# Nanobody recognition of UPF0248 protein DRO23_05000

The target is UPF0248 protein DRO23_05000 from Thermoprotei.

Target sequence: MKKSAIRETLNRLLWDPKYKHSREHVIEYKHRENSREVIKKIYIKDIISIGGWYIIVKCGEREKVVPFHRITRIISQEGRVLWAKA

Starting nanobody, numbered sequentially along its chain: QVQLQESGGGVVGPGGSLRLACAFSGRITSRALMAWFRQTPGEERDFVAAIALRSGSTSYGDFVEGRFTITRDNAKNTVNLQMNFLKPEDTADYYCAAFLYRGIFDHEEYWGQGTQVTVSS

The two are predicted to dock like this:
């Protein structure tokens, strides 16, 4: 299983001294809603688990699976795009 | 340890339907993601569908285009993949997998043996 640039970016946000003290870094992803796609945002603080190809996020009272292929951007709290889908 | 067994593969004509099942047993907690992947010879496994056992949250690969539905039956310890409007490009070995997550980076993964789906033109 290949390492993912997304997983590496998320790991940087959690452990790199430059980023690890903020819980407001943003992950944007495509969500399918009634036969259309919308962009949704979650924050690094809402991630429960990071696997090899997915994240599990807390969304209100429920857990949601977001596969990496749905992720479109990862953005620091200051607004710097750290990773974007090509 | 976790054991996964796929069933339901076979040969079908274009536009047809198949229903795959994955029976799972062993130490699977509610914090588990059950998934289907597919693989053609010489290629890496490609994500098809997933369902979080606790919440029922689902996600699908882009090529699915609403044609497949993953469901769970927690009473029977199975997940199912209903595959409709099958195309020749859906021909592959389909694998069930379990991803158990306990912490932010703490996870285990298990794979079944695969079941072949062939869509003949």
């Amino acid at each position: 299983m290949k390492k993912s640039a997304i997983r590496e970016t998320l790991n940087r946000l959690l452990w790199d001294p430059k980023y690890k003290h903020s819980r407001e870094h943003v992950i944007e992803y495509k969500h399918r809603e009634n036969s259309r796609e919308v962009i949704k945002k979650i924050y690094i603080k809402d991630i429960i688990s990071i696997g090899g190809w997915y994240i599990i996020v807390k969304c209100g009272e429920r857990e949601k699976v977001v596969p990496f292929h749905r992720i479109t951007r990862i953005i620091s709290q200051e607004g710097r795009v750290l990773w974007a889908k090509a | 340890q976790v054991q996964l067994q796929e069933s339901g593969g076979g040969v079908v004509g274009p536009g047809g339907s198949l229903r795959l099942a994955c029976a799972f047993s062993g130490r699977i907690t509610s914090r588990a993601l059950m998934a289907w992947f597919r693989q053609t010879p010489g290629e890496e496994r490609d994500f098809v569908a997933a369902i979080a056992l606790r919440s029922g949250s689902t996600s699908y690969g882009d090529f699915v285009e609403g044609r497949f539905t993953i469901t769970r039956d927690n009473a029977k310890n199975t997940v199912n993949l209903q595959m409709n409007f099958l195309k020749p490009e859906d021909t592959a070995d389909y694998y069930c997998a379990a991803f158990l997550y306990r912490g932010i980076f703490d996870h285990e993964e298990y794979w079944g043996q695969g079941t072949q789906v062939t869509v003949s033109s």

All structures and binding effects described here are computed, not measured.

## Trial 1: L33V, S55N and I104L

Together, L33V, S55N and I104L are predicted to reduce affinity relative to the starting nanobody, which remains the working design. In CDR1, L33 rests against target W53, Y54 and V65, and the shorter valine no longer reaches Y54. N55 in CDR2 keeps serine's hydrogen bond to the backbone of target E63, while L104 in CDR3 keeps isoleucine's contacts and adds target S49.

Elsewhere, binder S57 loses its hold on target K64 and V65, and binder F105 leaves target L14. These losses may explain the result, but no single mutation can be blamed.

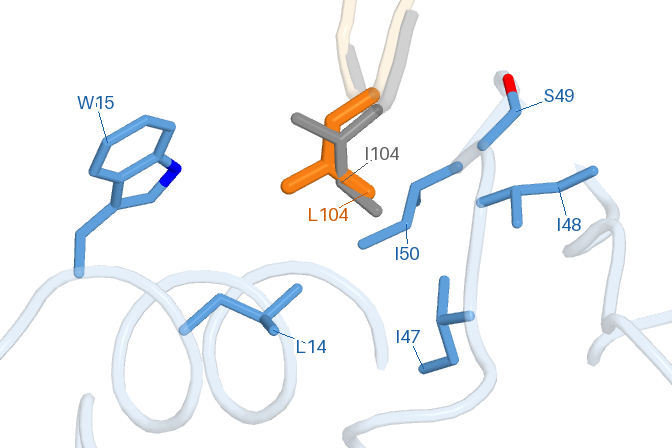
I104L beside target L14, W15 and I47 to I50, with the old side chain gray, the new one orange and target residues blue. Dashes in these pictures mark polar contacts in a single prediction; the description keeps to bonds found in a majority of the models.

## Trial 2: A50R, F105T and H107F

Swapping in A50R, F105T and H107F is expected to leave a far weaker binder, and the set is dropped. The variant has no reliable modelled placement, so only the old contacts offer clues. Binder A50 lies against target W53, where arginine may not fit. F105 covers target I50 and the helical residues R7, N11, L14 and W15, more surface than threonine is likely to span. H107 touches target G51, and phenylalanine removes its capacity for hydrogen bonding.

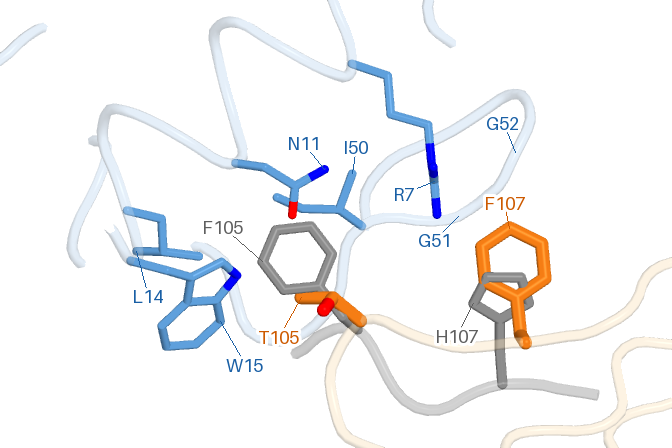
F105T and H107F beside target R7, N11, L14, W15, I50 and G51.

## Trial 3: T58V

Under T58V, predicted binding is essentially preserved. Both side chains at this CDR2 position only graze target V65, so exchanging a hydroxyl for a methyl group probably matters little to the interface. The working design keeps T58.

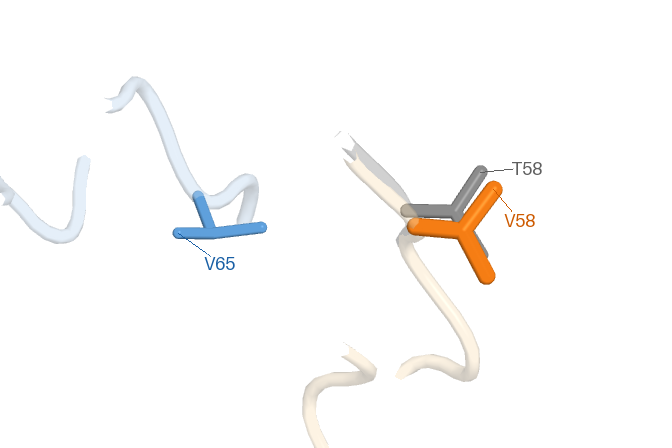
T58V beside target V65.

## Trial 4: S55P

Our model estimates that S55P diminishes binding. Serine sits against target E63 and hydrogen-bonds to its backbone, whereas proline touches target R62 instead. Proline cannot donate a hydrogen bond, which plausibly makes it a poor partner for this strand. Farther away, binder I104 gains target I48 and binder F105 loses target L14. S55 stays.

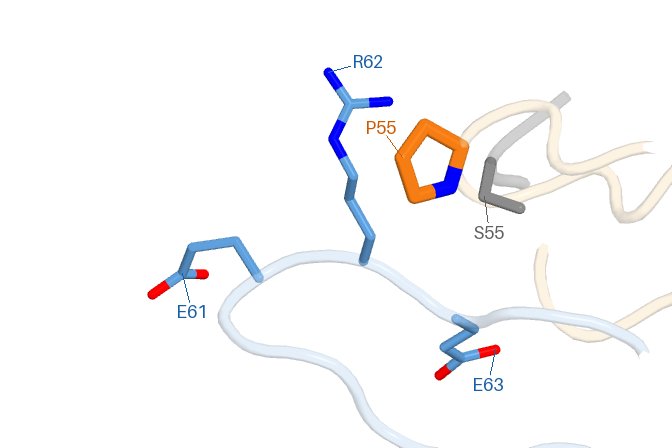
S55P beside target E61, R62 and E63.

## Trial 5: Y101D

The short version for Y101D: much worse predicted binding. In CDR3, Y101 lies across target S49 and I56 and hydrogen-bonds to target E63. The variant cannot be placed with confidence, but aspartate removes the ring and would bring a negative charge toward that glutamate, and either change could be costly. Y101 is retained.

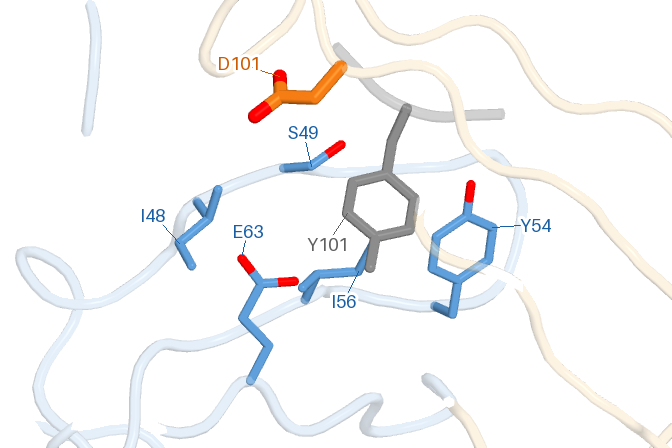
Y101D beside target I48, S49, Y54, I56 and E63.

## Trial 6: L33W

Compared with the working design, L33W is predicted to reduce affinity sharply, and it is not kept. Leucine fits against target W53, Y54 and V65, while the tryptophan variant yields no dependable bound structure. The likely difficulty is size, since an indole needs considerably more room among these side chains.

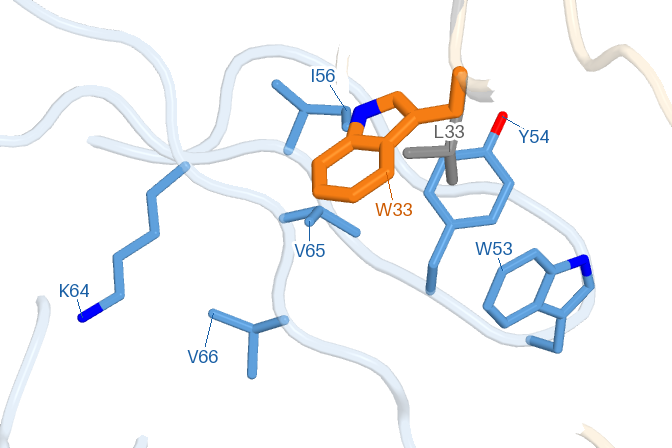
L33W, with the variant laid onto the earlier design's pose, among target W53, Y54, I56 and K64 to V66.

## Trial 7: L33I, F99Y and G103N

Introducing L33I, F99Y and G103N is expected to give a far weaker binder, so the working design stands. Binder L33 and F99 both contact target W53 and Y54, and the backbone of G103 hydrogen-bonds to target S49. Altered branching or an added hydroxyl could disturb the aromatic cluster, and replacing glycine could restrict CDR3. With the mutations combined and the binding geometry uncertain, these possibilities cannot be separated.

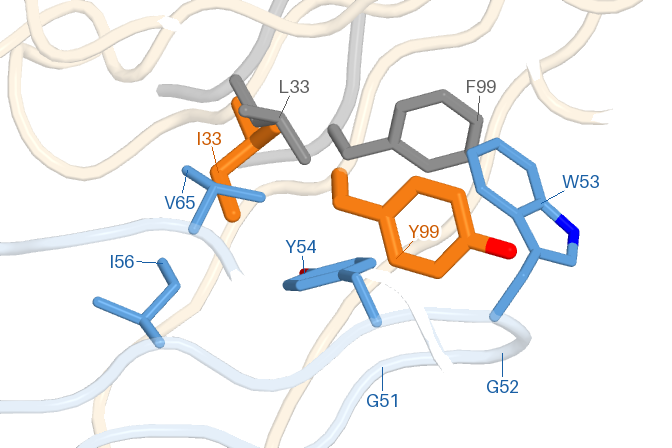
F99Y and L33I beside target G51 to Y54, I56 and V65.

## Trial 8: H107N

With H107N, predicted binding improves. Histidine simply leans on target G51, in a loop, whereas asparagine hydrogen-bonds to the target strand residues S49 and Y54. Its compact amide can both donate and accept hydrogen bonds, and appears better matched to these polar groups. The gain comes although binder R54 loses its salt bridge to target E63. H107N enters the working design.

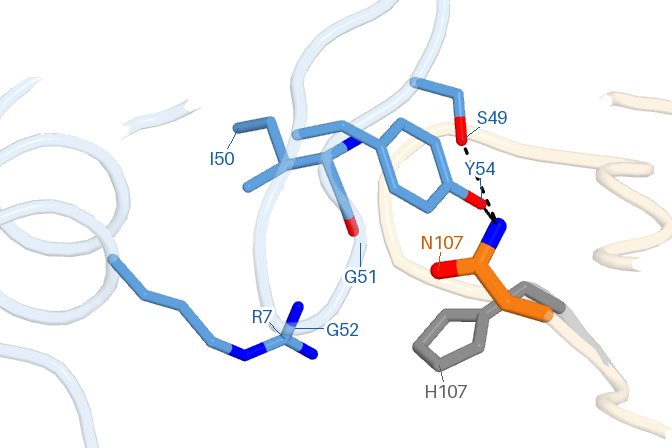
H107N beside target R7, S49 to G52 and Y54.

## Trial 9: S57I

The model estimates that S57I weakens binding, and it is set aside. In CDR2, serine touches target K64 and hydrogen-bonds to the backbone of target V65. Isoleucine gives up both for contact with target R62, while binder L33 gains target I56. In this setting, the new packing apparently fails to repay the lost attachment to the strand.

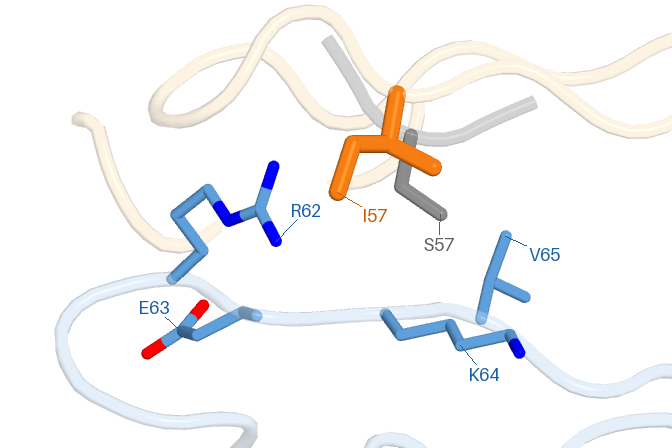
S57I beside target R62, E63, K64 and V65.

## Trial 10: L33P, R54L and Y101R

In brief, the prediction for L33P, R54L and Y101R is far worse binding, and none is carried forward. No trustworthy arrangement of the complex emerges. Binder R54 now only skims target E63, so suspicion falls more on the other mutations. Proline may distort CDR1 where it meets target W53, Y54 and V65. Arginine could pair with target E63, but lacks the tyrosine ring that covers target S49 and I56.

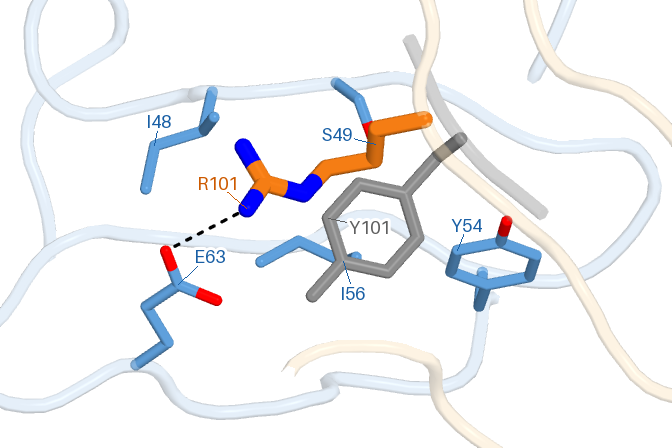
Y101R beside target I48, S49, Y54, I56 and E63.

## Trial 11: S57M, F99L and G103A

S57M, F99L and G103A together are predicted to roughly preserve affinity, and the working design is unchanged. M57 trades target K64 and V65 for R62, L99 keeps target Y54 but loses W53, and A103 loses the backbone bond to target S49, only brushing I48.

The nanobody also shifts: its L33 moves from target W53, Y54 and V65 to I56 and E63, and its F37 reaches target V65. This repacking may compensate, though the contacts do not clearly explain the even result. The hydrogen bond from binder S57 thus seems dispensable in some settings.

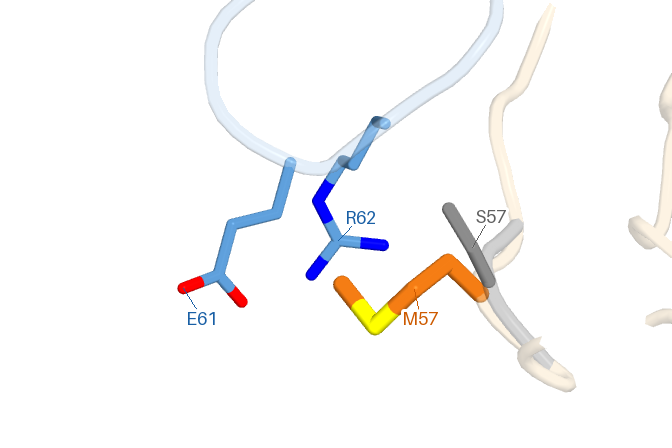
S57M beside target E61 and R62, with the old binder laid onto the new pose.

## Trial 12: R54K

Swapping in R54K is expected to leave an about equally good binder. Both side chains are long and positively charged, and both make only glancing contact with target E63, so there is probably little to gain or lose. R54 remains.

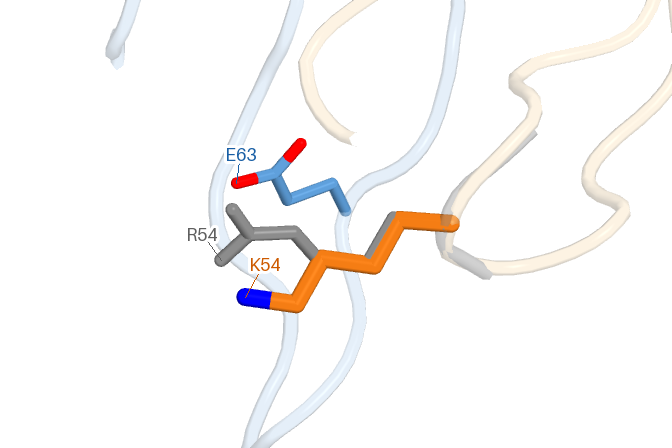
R54K beside target E63.

## Trial 13: Y101F

Under Y101F, modelled binding is impaired. Phenylalanine still covers target S49 and I56 but cannot hydrogen-bond to target E63. The nanobody shifts, with its L33 and F37 changing contacts as in trial 11. Because only the hydroxyl is removed, its bond probably contributes to predicted affinity and helps position the binder. The working design keeps tyrosine.

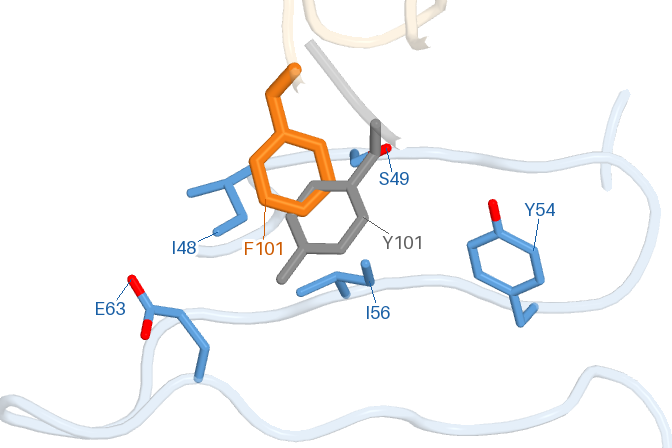
Y101F beside target I48, S49, Y54, I56 and E63.

## Trial 14: R31N, A52L and F105Y

Our model estimates that R31N, A52L and F105Y together boost binding, and all three join the working design. Binder A52 has no stable contact, but leucine reaches target I56, E63, K64 and V65, apparently filling unused space over the strands. Y105 keeps a ring against target N11, L14 and I50, exchanges R7 for W15, and adds a hydrogen bond to N11.

N31 gives up the salt bridge to target E63, while binder R54 regains its own. Binder I104 trades target L14 for S49, and binder G103 loses its bond to that serine. The added packing and the bond to the helix are both plausible sources of the gain, but neither is tested alone.

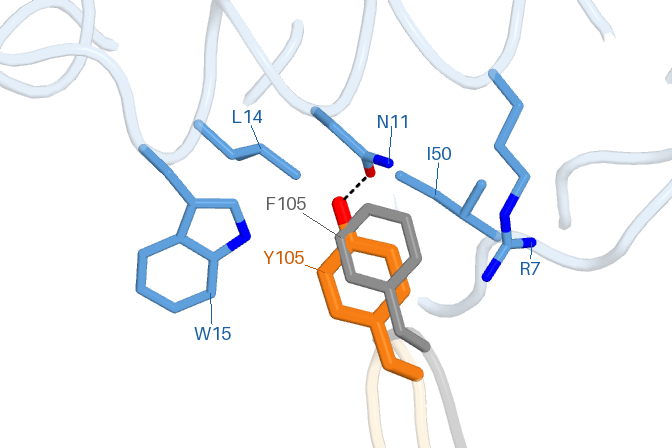
F105Y beside target R7, N11, L14, W15 and I50.

## Trial 15: L33A

The short version for L33A: binding is expected to be much worse. Alanine holds none of leucine's contacts with target W53, Y54 and V65, and binder S57 loses its bond to the V65 backbone. Taken with L33W, this suggests a site that needs a medium-sized hydrophobic group, where alanine leaves a gap and tryptophan crowds its neighbours. L33 stays.

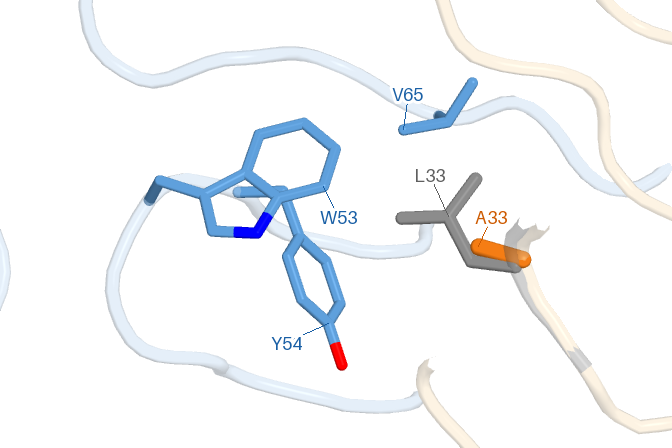
L33A beside target W53, Y54 and V65.

## Trial 16: Y101D

Y101D, now made in the updated working design, is again predicted to reduce affinity greatly and is discarded. Aspartate scarcely reaches target S49 and loses the contacts with target I56 and E63. The effect spreads along CDR3, as I104 leaves target I47 and N107 loses a hydrogen bond to the backbone of target I50. The tyrosine therefore seems to support the surrounding loop as well.

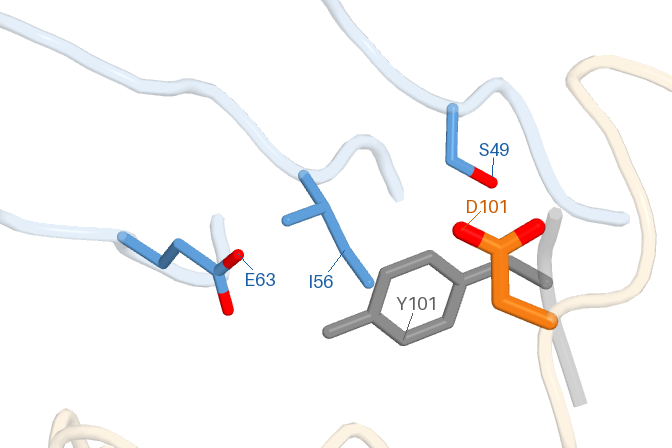
Y101D beside target S49, I56 and E63.

## The final design and what the target favors

The best design comes from trial 14. It carries R31N, A52L, F105Y and H107N, and is predicted to bind far better than the starting nanobody, with a confidently modelled interface.

Final sequence: QVQLQESGGGVVGPGGSLRLACAFSGRITSNALMAWFRQTPGEERDFVAAILLRSGSTSYGDFVEGRFTITRDNAKNTVNLQMNFLKPEDTADYYCAAFLYRGIYDNEEYWGQGTQVTVSS

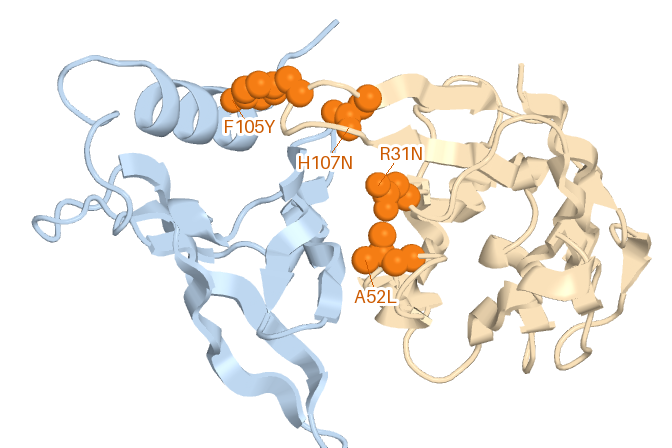
The whole final complex, with the target pale blue, the binder pale orange and side chains that differ from the start as orange spheres.

The predictions favor a close hydrophobic fit around target W53, supplied by binder L33, A35, F37, F47 and F99, with leucine the preferred occupant of position 33. In CDR2, they favor S55 and, depending on context, S57 as small hydrogen-bond donors to the target backbone. The best combination also packs L52 over the target strands and pairs R54 with target E63.

In CDR3, the predictions favor tyrosine at 101 for both ring and hydroxyl, and a small amide at 107 near target S49. Hydrophobic I104 lies along target I47 to I50, and an aromatic residue at 105 covers the target helix around N11, L14 and W15.

Conservative mutations at binder positions 54 and 58 make little predicted difference where tested. The changes to avoid, by these predictions, are a much larger or smaller residue at 33, proline at 55, isoleucine at 57, and loss of the hydroxyl at 101 or, above all, replacement of that tyrosine by aspartate.